# Design review: a minibinder against heat shock protein 15

The target was heat shock protein 15 from Gammaproteobacteria.

Target sequence: MSDMQGVRLDRWLWAARFFKTRRLAVEAINGGKVEVNGGRAKASKEVRIGFEVTVRKGPYEYQVVVTGLSERRGSAQQAAELYQEKPESIARREQLRAQLAVVPKPIMPEGRPDKKDRRRLASLKRGKF

Starting binder sequence: SSLSLEEQYEIVSAIIDILQPIGERLFEMGEKGAYAEEIVFEIIDKLMDYEDALAKEIKKENQ

Structure prediction before any mutation:
């Protein structure tokens, strides 16, 4: 019988490409953005095939069933083999995406950010401190 | 003069294998390694995208 029975939640989320790094996965878990089998879990929680994992990212929520285990981060195609998103989860995300696309970019008629605001925001994102 | 698709694939795969443990060690450094960890895994992800493209081209040539 195989000895691989589970993978730490933080490694699995990273391997499945829900988060770019393990640190970001740990931060999301600790921040309450991730549930396992309907409840909070520690980053060290061992994930097994058949577990249900819910991940909140931005306005979207992903509800998936674990179908594969890996301790390494592979390609996007390999990562997609680690889980199956529930059909109702897909439907909810697509419905929300459509709703957000109908809302005008400036939520209200006051117009768009000007060039200076966009430039200032980009400077902050580069970690200028 | 040019590398075959298979040779390119093997080189890219080897680079990814070198970088992965470096990314893990940066994670283990805590906050001090956080920025570098993000950069290293961004590089790995791009190399993996290229690795996948090479694999698809190799598969097409073998059909």
């Amino acid at each position: 019988m195989s000895d691989m029975q589970g993978v730490r939640l933080d490694r699995w989320l990273w391997a499945a490409r829900f988060f770019k790094t393990r640190r970001l996965a740990v931060e999301a878990i600790n921040g309450g953005k991730v549930e396992v089998n309907g409840g909070r879990a520690k980053a060290s929680k061992e994930v097994r095939i058949g577990f249900e994992v819910t991940v909140r990212k931005g306005p979207y929520e992903y509800q998936v069933v674990v179908t594969g285990l890996s301790e390494r981060r592979g390609s996007a195609q390999q990562a997609a083999e680690l889980y199956q998103e529930k059909p109702e989860s897909i439907a909810r995300r697509e419905q929300l995406r459509a709703q957000l696309a109908v809302v005008p970019k400036p939520i209200m008629p006051e117009g768009r950010p000007d060039k200076k605001d966009r430039r200032r925001l980009a400077s902050l994102k580069r970690g200028k401190f | 003069s040019s590398l075959s698709l298979e040779e390119q694939y093997e080189i890219v795969s080897a680079i990814i294998d070198i970088l992965q443990p470096i990314g893990e060690r940066l994670f283990e450094m805590g906050e001090k390694g956080a920025y570098a960890e993000e950069i290293v895994f961004e590089i790995i992800d791009k190399l993996m995208d290229y690795e996948d493209a090479l694999a698809k081209e190799i598969k097409k040539e073998n059909q």

Nothing was assayed; all structures and effects on binding were model predictions.

## 1. F27Q+F41L

Binder F27, in helix 1, lay against target R22 and R23, and its backbone hydrogen-bonded to R23. Binder F41, in helix 2, rested on target W14 and T21. Replacing both rings was predicted to weaken binding, so the starting sequence remained the working design. The variant could not be placed reliably on the target. Lost packing was a plausible cause, though neither mutation was tested alone.

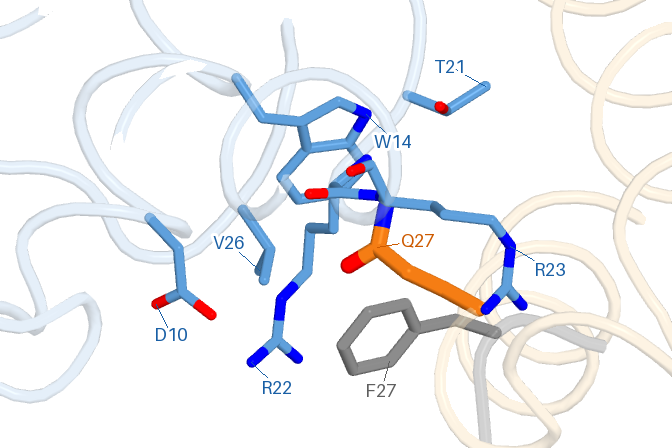
F27Q overlaid on the earlier pose, with the old side chain gray, the new one orange and target residues, including R22, R23 and V26, blue. The close-ups each come from a single predicted structure, whose polar contacts are dashed; the text follows the consensus of the predictions, so the two can differ.

## 2. F41V

Binder F41, which covered target W14 and T21, was changed to valine. Predicted binding was stronger, and F41V entered the working design. V41 sat against target K20 and R73 instead. A compact nonpolar side chain may have fitted better than a ring beside the hydrocarbon stems of these long basic residues.

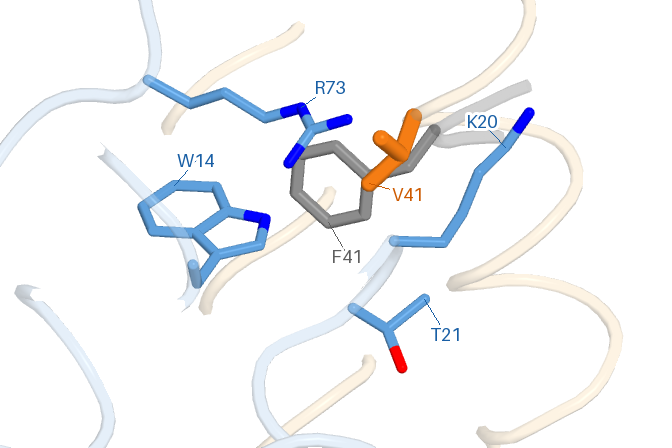
F41V with target W14, K20, T21 and R73.

## 3. E24D

In helix 1, binder E24 formed a salt bridge with target R11; aspartate kept the charge on a shorter side chain. The variant was expected to be a weaker binder and was set aside. D24 still paired with target R11, and binder Q20 gained packing against target R72, so the contacts did not explain the decline.

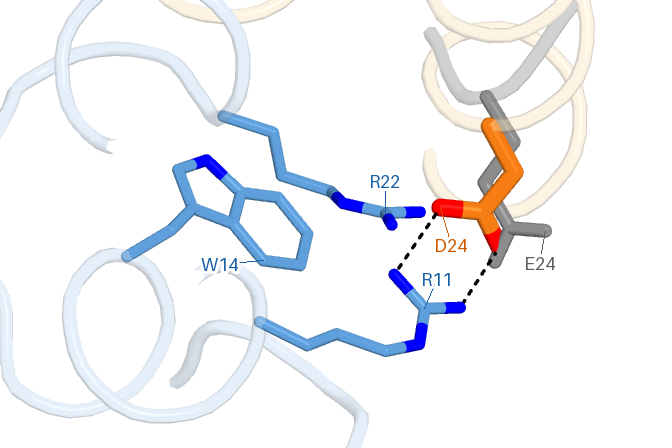
E24D with target R11, W14 and R22.

## 4. I16W+E37L

Binder I16, in helix 1, only grazed target R72, while E37, in helix 2, lay against target T21 and hydrogen-bonded to the backbone of R22. Predicted binding was greatly reduced, and the pair was dropped. No dependable complex emerged. Leucine could not have kept that hydrogen bond, but the bulky tryptophan may also have interfered.

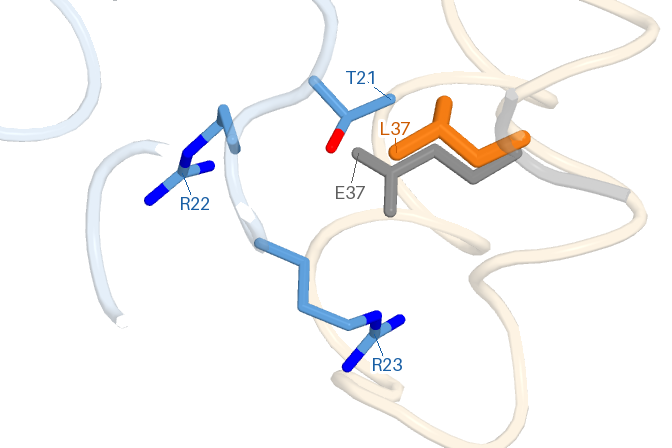
E37L overlaid on the earlier pose, with target T21, R22 and R23.

## 5. G30A+A34D

Both binder positions met target R23: G30 through a backbone hydrogen bond from the loop, and A34 through packing from helix 2. The mutations were predicted to weaken binding and were not kept. The binding geometry became uncertain. Alanine may have strained a turn suited to glycine, or aspartate may have fitted poorly despite the nearby positive charge.

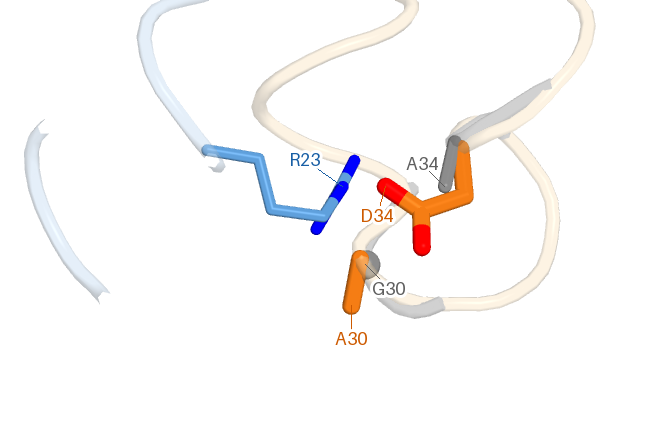
G30A+A34D superimposed on the earlier pose beside target R23.

## 6. A34V+D45E

This round enlarged two residues of binder helix 2. A34 touched target R23, and D45 formed salt bridges with target R17 and R73. Predicted binding was much weaker, leaving the working design as it was. The model found no convincing placement. Both mutations preserved chemical character, which suggested that size or shape mattered at one or both sites.

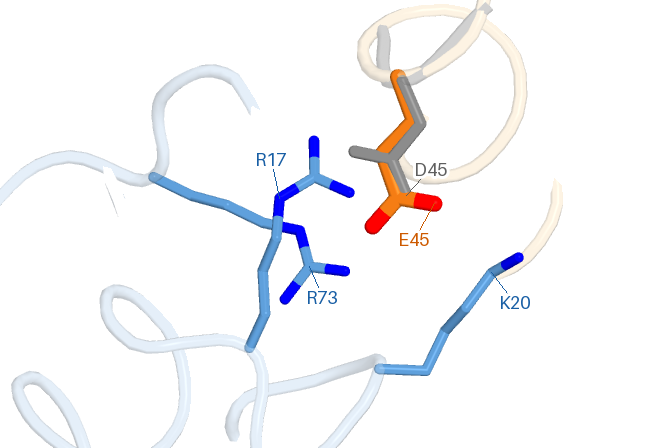
D45E overlaid on the earlier pose, with target R17, K20 and R73.

## 7. E31K+E37M

Binder E31, in helix 2, sat near the like charge of target E27, while binder E37 contacted target T21 and the backbone of R22. The result was expected to be a far weaker binder and was discarded. Its contacts could not be assigned reliably. Lysine might have relieved repulsion, but methionine, like leucine in round 4, lacked the carboxylate that accepted the backbone hydrogen bond. This pattern implicated binder E37 without isolating it.

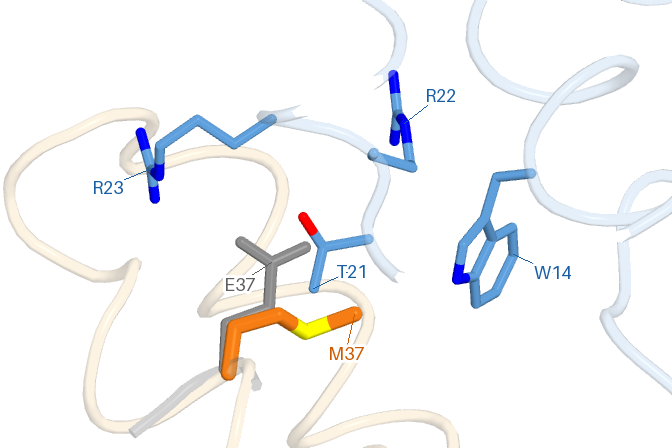
E37M placed on the earlier pose, with target W14, T21, R22 and R23.

## 8. D17Q+V41S

Binder D17, in helix 1, formed a salt bridge with target R72, and binder V41 nestled against target K20 and R73. Predicted binding was reduced, and both mutations were left behind. The modelled arrangement was unreliable. Losing the charge at 17, the nonpolar surface at 41, or both could have accounted for the result.

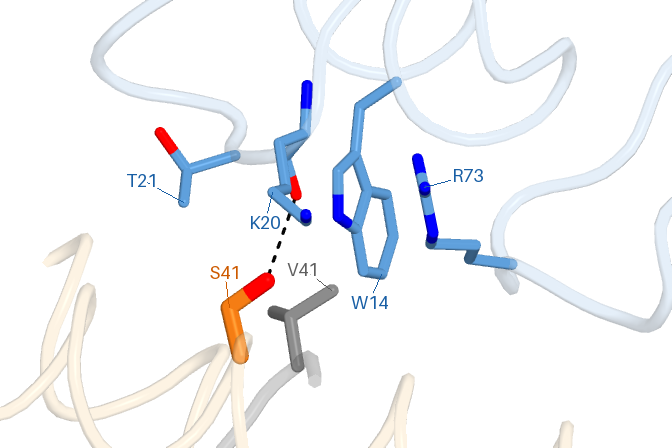
V41S with target W14, K20, T21 and R73.

## 9. Q20I+G30E

From helix 1, binder Q20 hydrogen-bonded to the backbone of target R73, while the backbone of binder G30 bonded to target R23. The pair was predicted to weaken binding sharply and was rejected. No trustworthy pose was obtained. Isoleucine offered no side-chain hydrogen bond, and glutamate may have restricted the loop, as suspected for alanine in round 5.

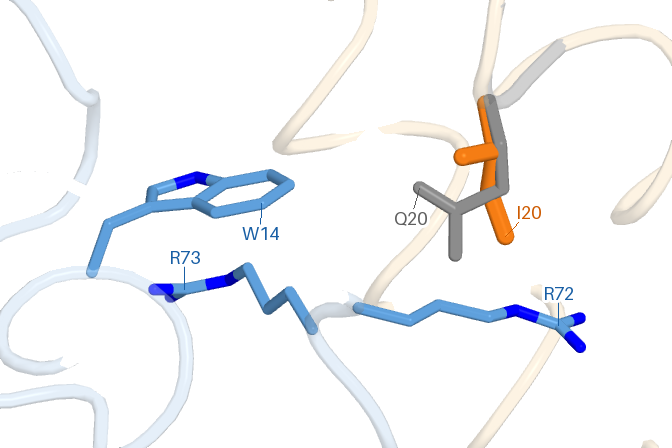
Q20I overlaid on the earlier pose, with target W14, R72 and R73.

## 10. E24S+E42G

Binder E24 paired with target R11, and binder E42, in helix 2, both lay along target K20 and formed a salt bridge with it. With these acids replaced, predicted binding was far weaker, so the working design stood. The variant had no well-defined position on the target. It probably lost attraction to this basic surface, and glycine may also have loosened helix 2.

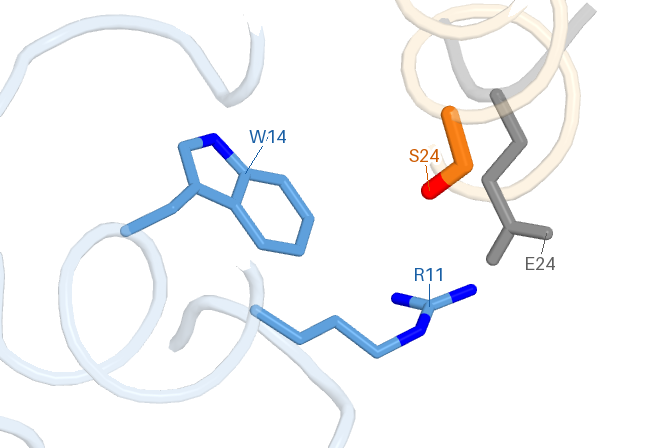
E24S superimposed on the earlier pose, with target R11 and W14.

## 11. E38Y+E42D

In binder helix 2, E38 made only glancing contact with target K20 and T21, while E42, a turn away, held K20 through packing and a salt bridge. Predicted binding was greatly improved, and both mutations joined F41V in the working design. Y38 spread across target K20, T21 and L24, and D42 kept both kinds of contact with K20. The broad ring plausibly covered nonpolar surface that glutamate had left exposed, although its contribution could not be separated from that of the shorter acid.

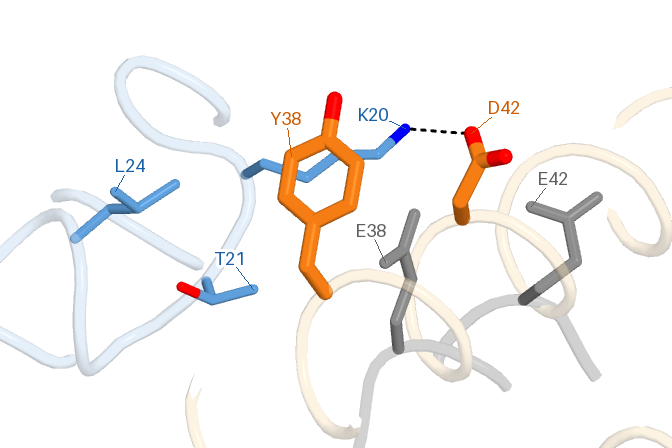
E38Y+E42D with target K20, T21 and L24.

## 12. D17E+M48F

By this stage binder D17 had no consistent target partner, and binder M48, in helix 2, rested on target G74. The variant was expected to be a stronger binder and became the working design. E17 formed a salt bridge with target R72 and F48 covered target G74 and S75, while binder D42 lost its packing against K20 but kept the salt bridge. The longer acid's reach, a flat ring lying on small loop residues, or both may have supplied the gain.

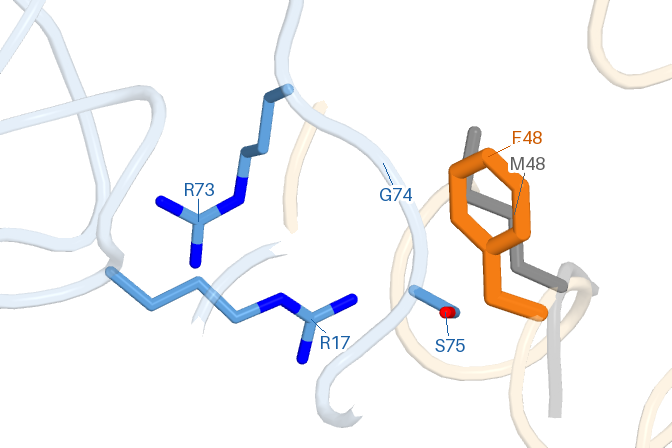
M48F with target R17, R73, G74 and S75.

## 13. Q20N+F48E

Binder Q20 hydrogen-bonded to the backbone of target R73, and binder F48 lay over the adjoining G74 and S75. Predicted binding was reduced by a wide margin, and neither mutation was retained. N20 lost the hydrogen bond and merely brushed target R72. E48 still touched target G74 and gained a salt bridge with R17, but no longer packed against S75. The added charge pair apparently could not offset the combination of a shorter amide and a missing ring.

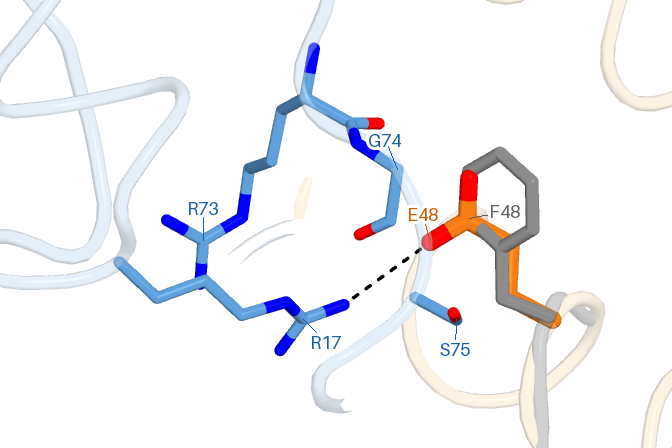
F48E with target R17, R73, G74 and S75, the old binder overlaid on the new pose.

## 14. D45W+F48S

Binder D45 now formed salt bridges with target R17, K20 and R73, a helical turn from where F48 met target G74 and S75. These mutations were predicted to weaken binding severely and were dropped. The complex could not be modelled with confidence. Tryptophan probably put uncharged bulk into a cluster of positive charges, while serine offered little surface to the target loop.

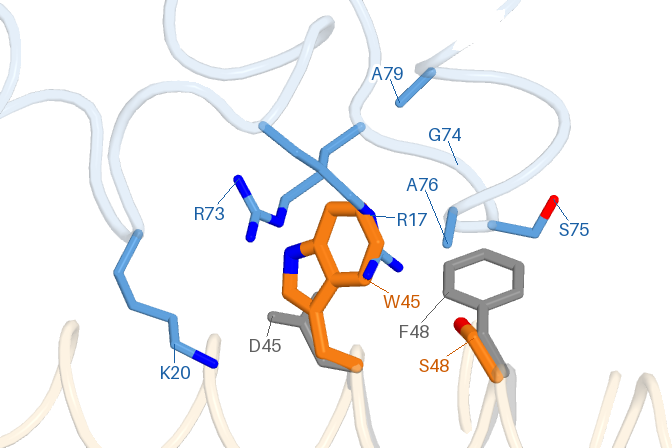
D45W+F48S overlaid on the earlier pose, with target residues including R17, K20, R73, G74 and S75.

## 15. E17D+D45A

Binder E17, paired with target R72, was returned to aspartate, and binder D45, amid target R17, K20 and R73, became alanine. Predicted binding was much weaker, and the working design was kept. No reliable placement was found. Small, bulky and longer acidic replacements for D45 had all accompanied large losses, suggesting that both its charge and its length mattered, though each came with another mutation.

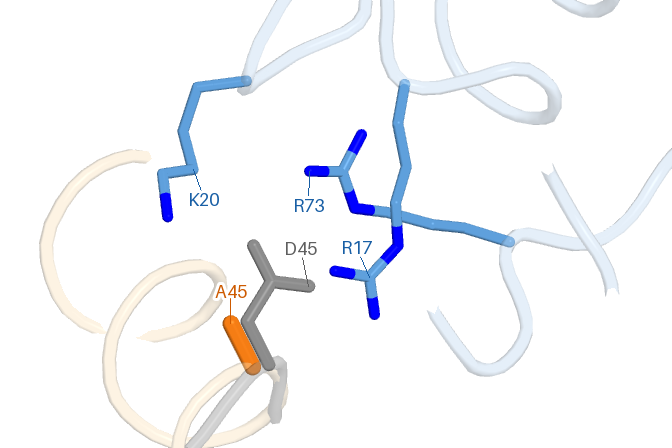
D45A placed on the earlier pose, with target R17, K20 and R73.

## 16. E24I+F27V

Binder E24 paired with target R11, while binder F27 lay across target R22, R23 and V26 and made a backbone hydrogen bond to R23. The variant was expected to be a much weaker binder and was not adopted. The binder shifted: I24 had no stable partner, and V27 met only target R22. Binder A34 gained contact with target R23, and binder V41 lost contact with target T21. The missing salt bridge and smaller packing surface probably contributed, and β-branched residues may also have suited helix 1 poorly.

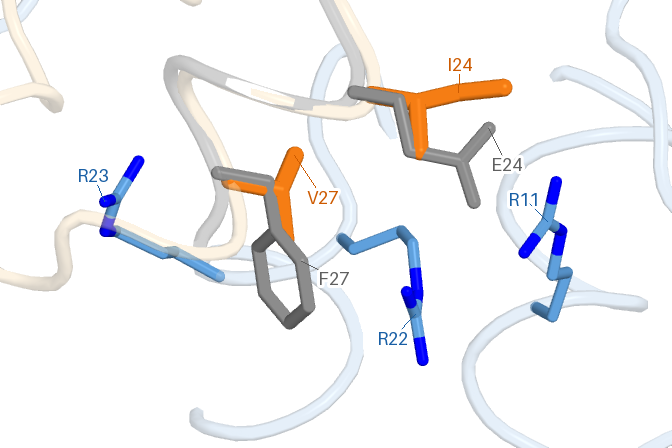
E24I+F27V with target R11, R22 and R23, the old binder overlaid on the new pose.

## The final design and what the predictions favored

The best design came from round 12 and carried D17E+E38Y+F41V+E42D+M48F. Its predicted binding was far stronger than that of the starting sequence, and its interface was modelled with confidence.

Final binder sequence: SSLSLEEQYEIVSAIIEILQPIGERLFEMGEKGAYAEYIVVDIIDKLFDYEDALAKEIKKENQ

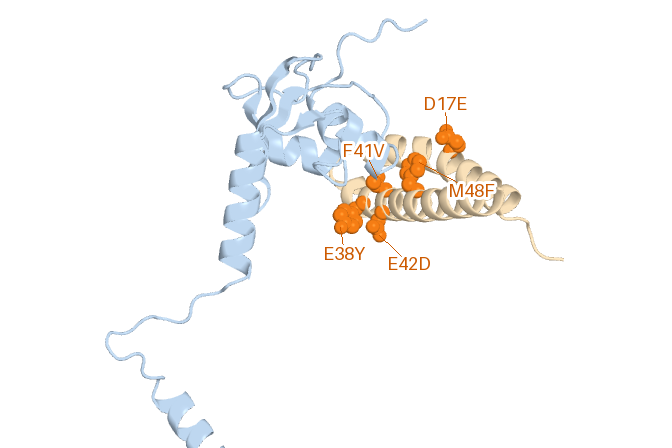
The whole final complex, with the target pale blue, the binder pale orange and side chains that differ from the start as orange spheres.

The predictions favored acids of suitable length against this basic surface: binder E17 for target R72, E24 for R11, D42 for K20, and D45 for the cluster of R17, K20 and R73. They also favored keeping binder Q20 and E37, whose polar side chains reached the target backbone at R73 and R22, respectively.

For packing, the preferred design placed aromatic rings at binder position 27 against target R22, R23 and V26, at 38 against K20, T21 and L24, and at 48 against G74 and S75. At binder position 41, compact valine was preferred to phenylalanine. Only that preference and the one for glutamate over aspartate at 24 rested on single mutations; the others were inferred from pairs.

On that evidence, the changes to avoid in the binder were removing interface acids, making 20 or 37 nonpolar, shortening Q20 or E24, lengthening D45, giving up the rings at 27 or 48, and enlarging G30 or A34. Extra negative charge was not sufficient: the predictions favored well-placed acids alongside backbone hydrogen bonds and close nonpolar packing.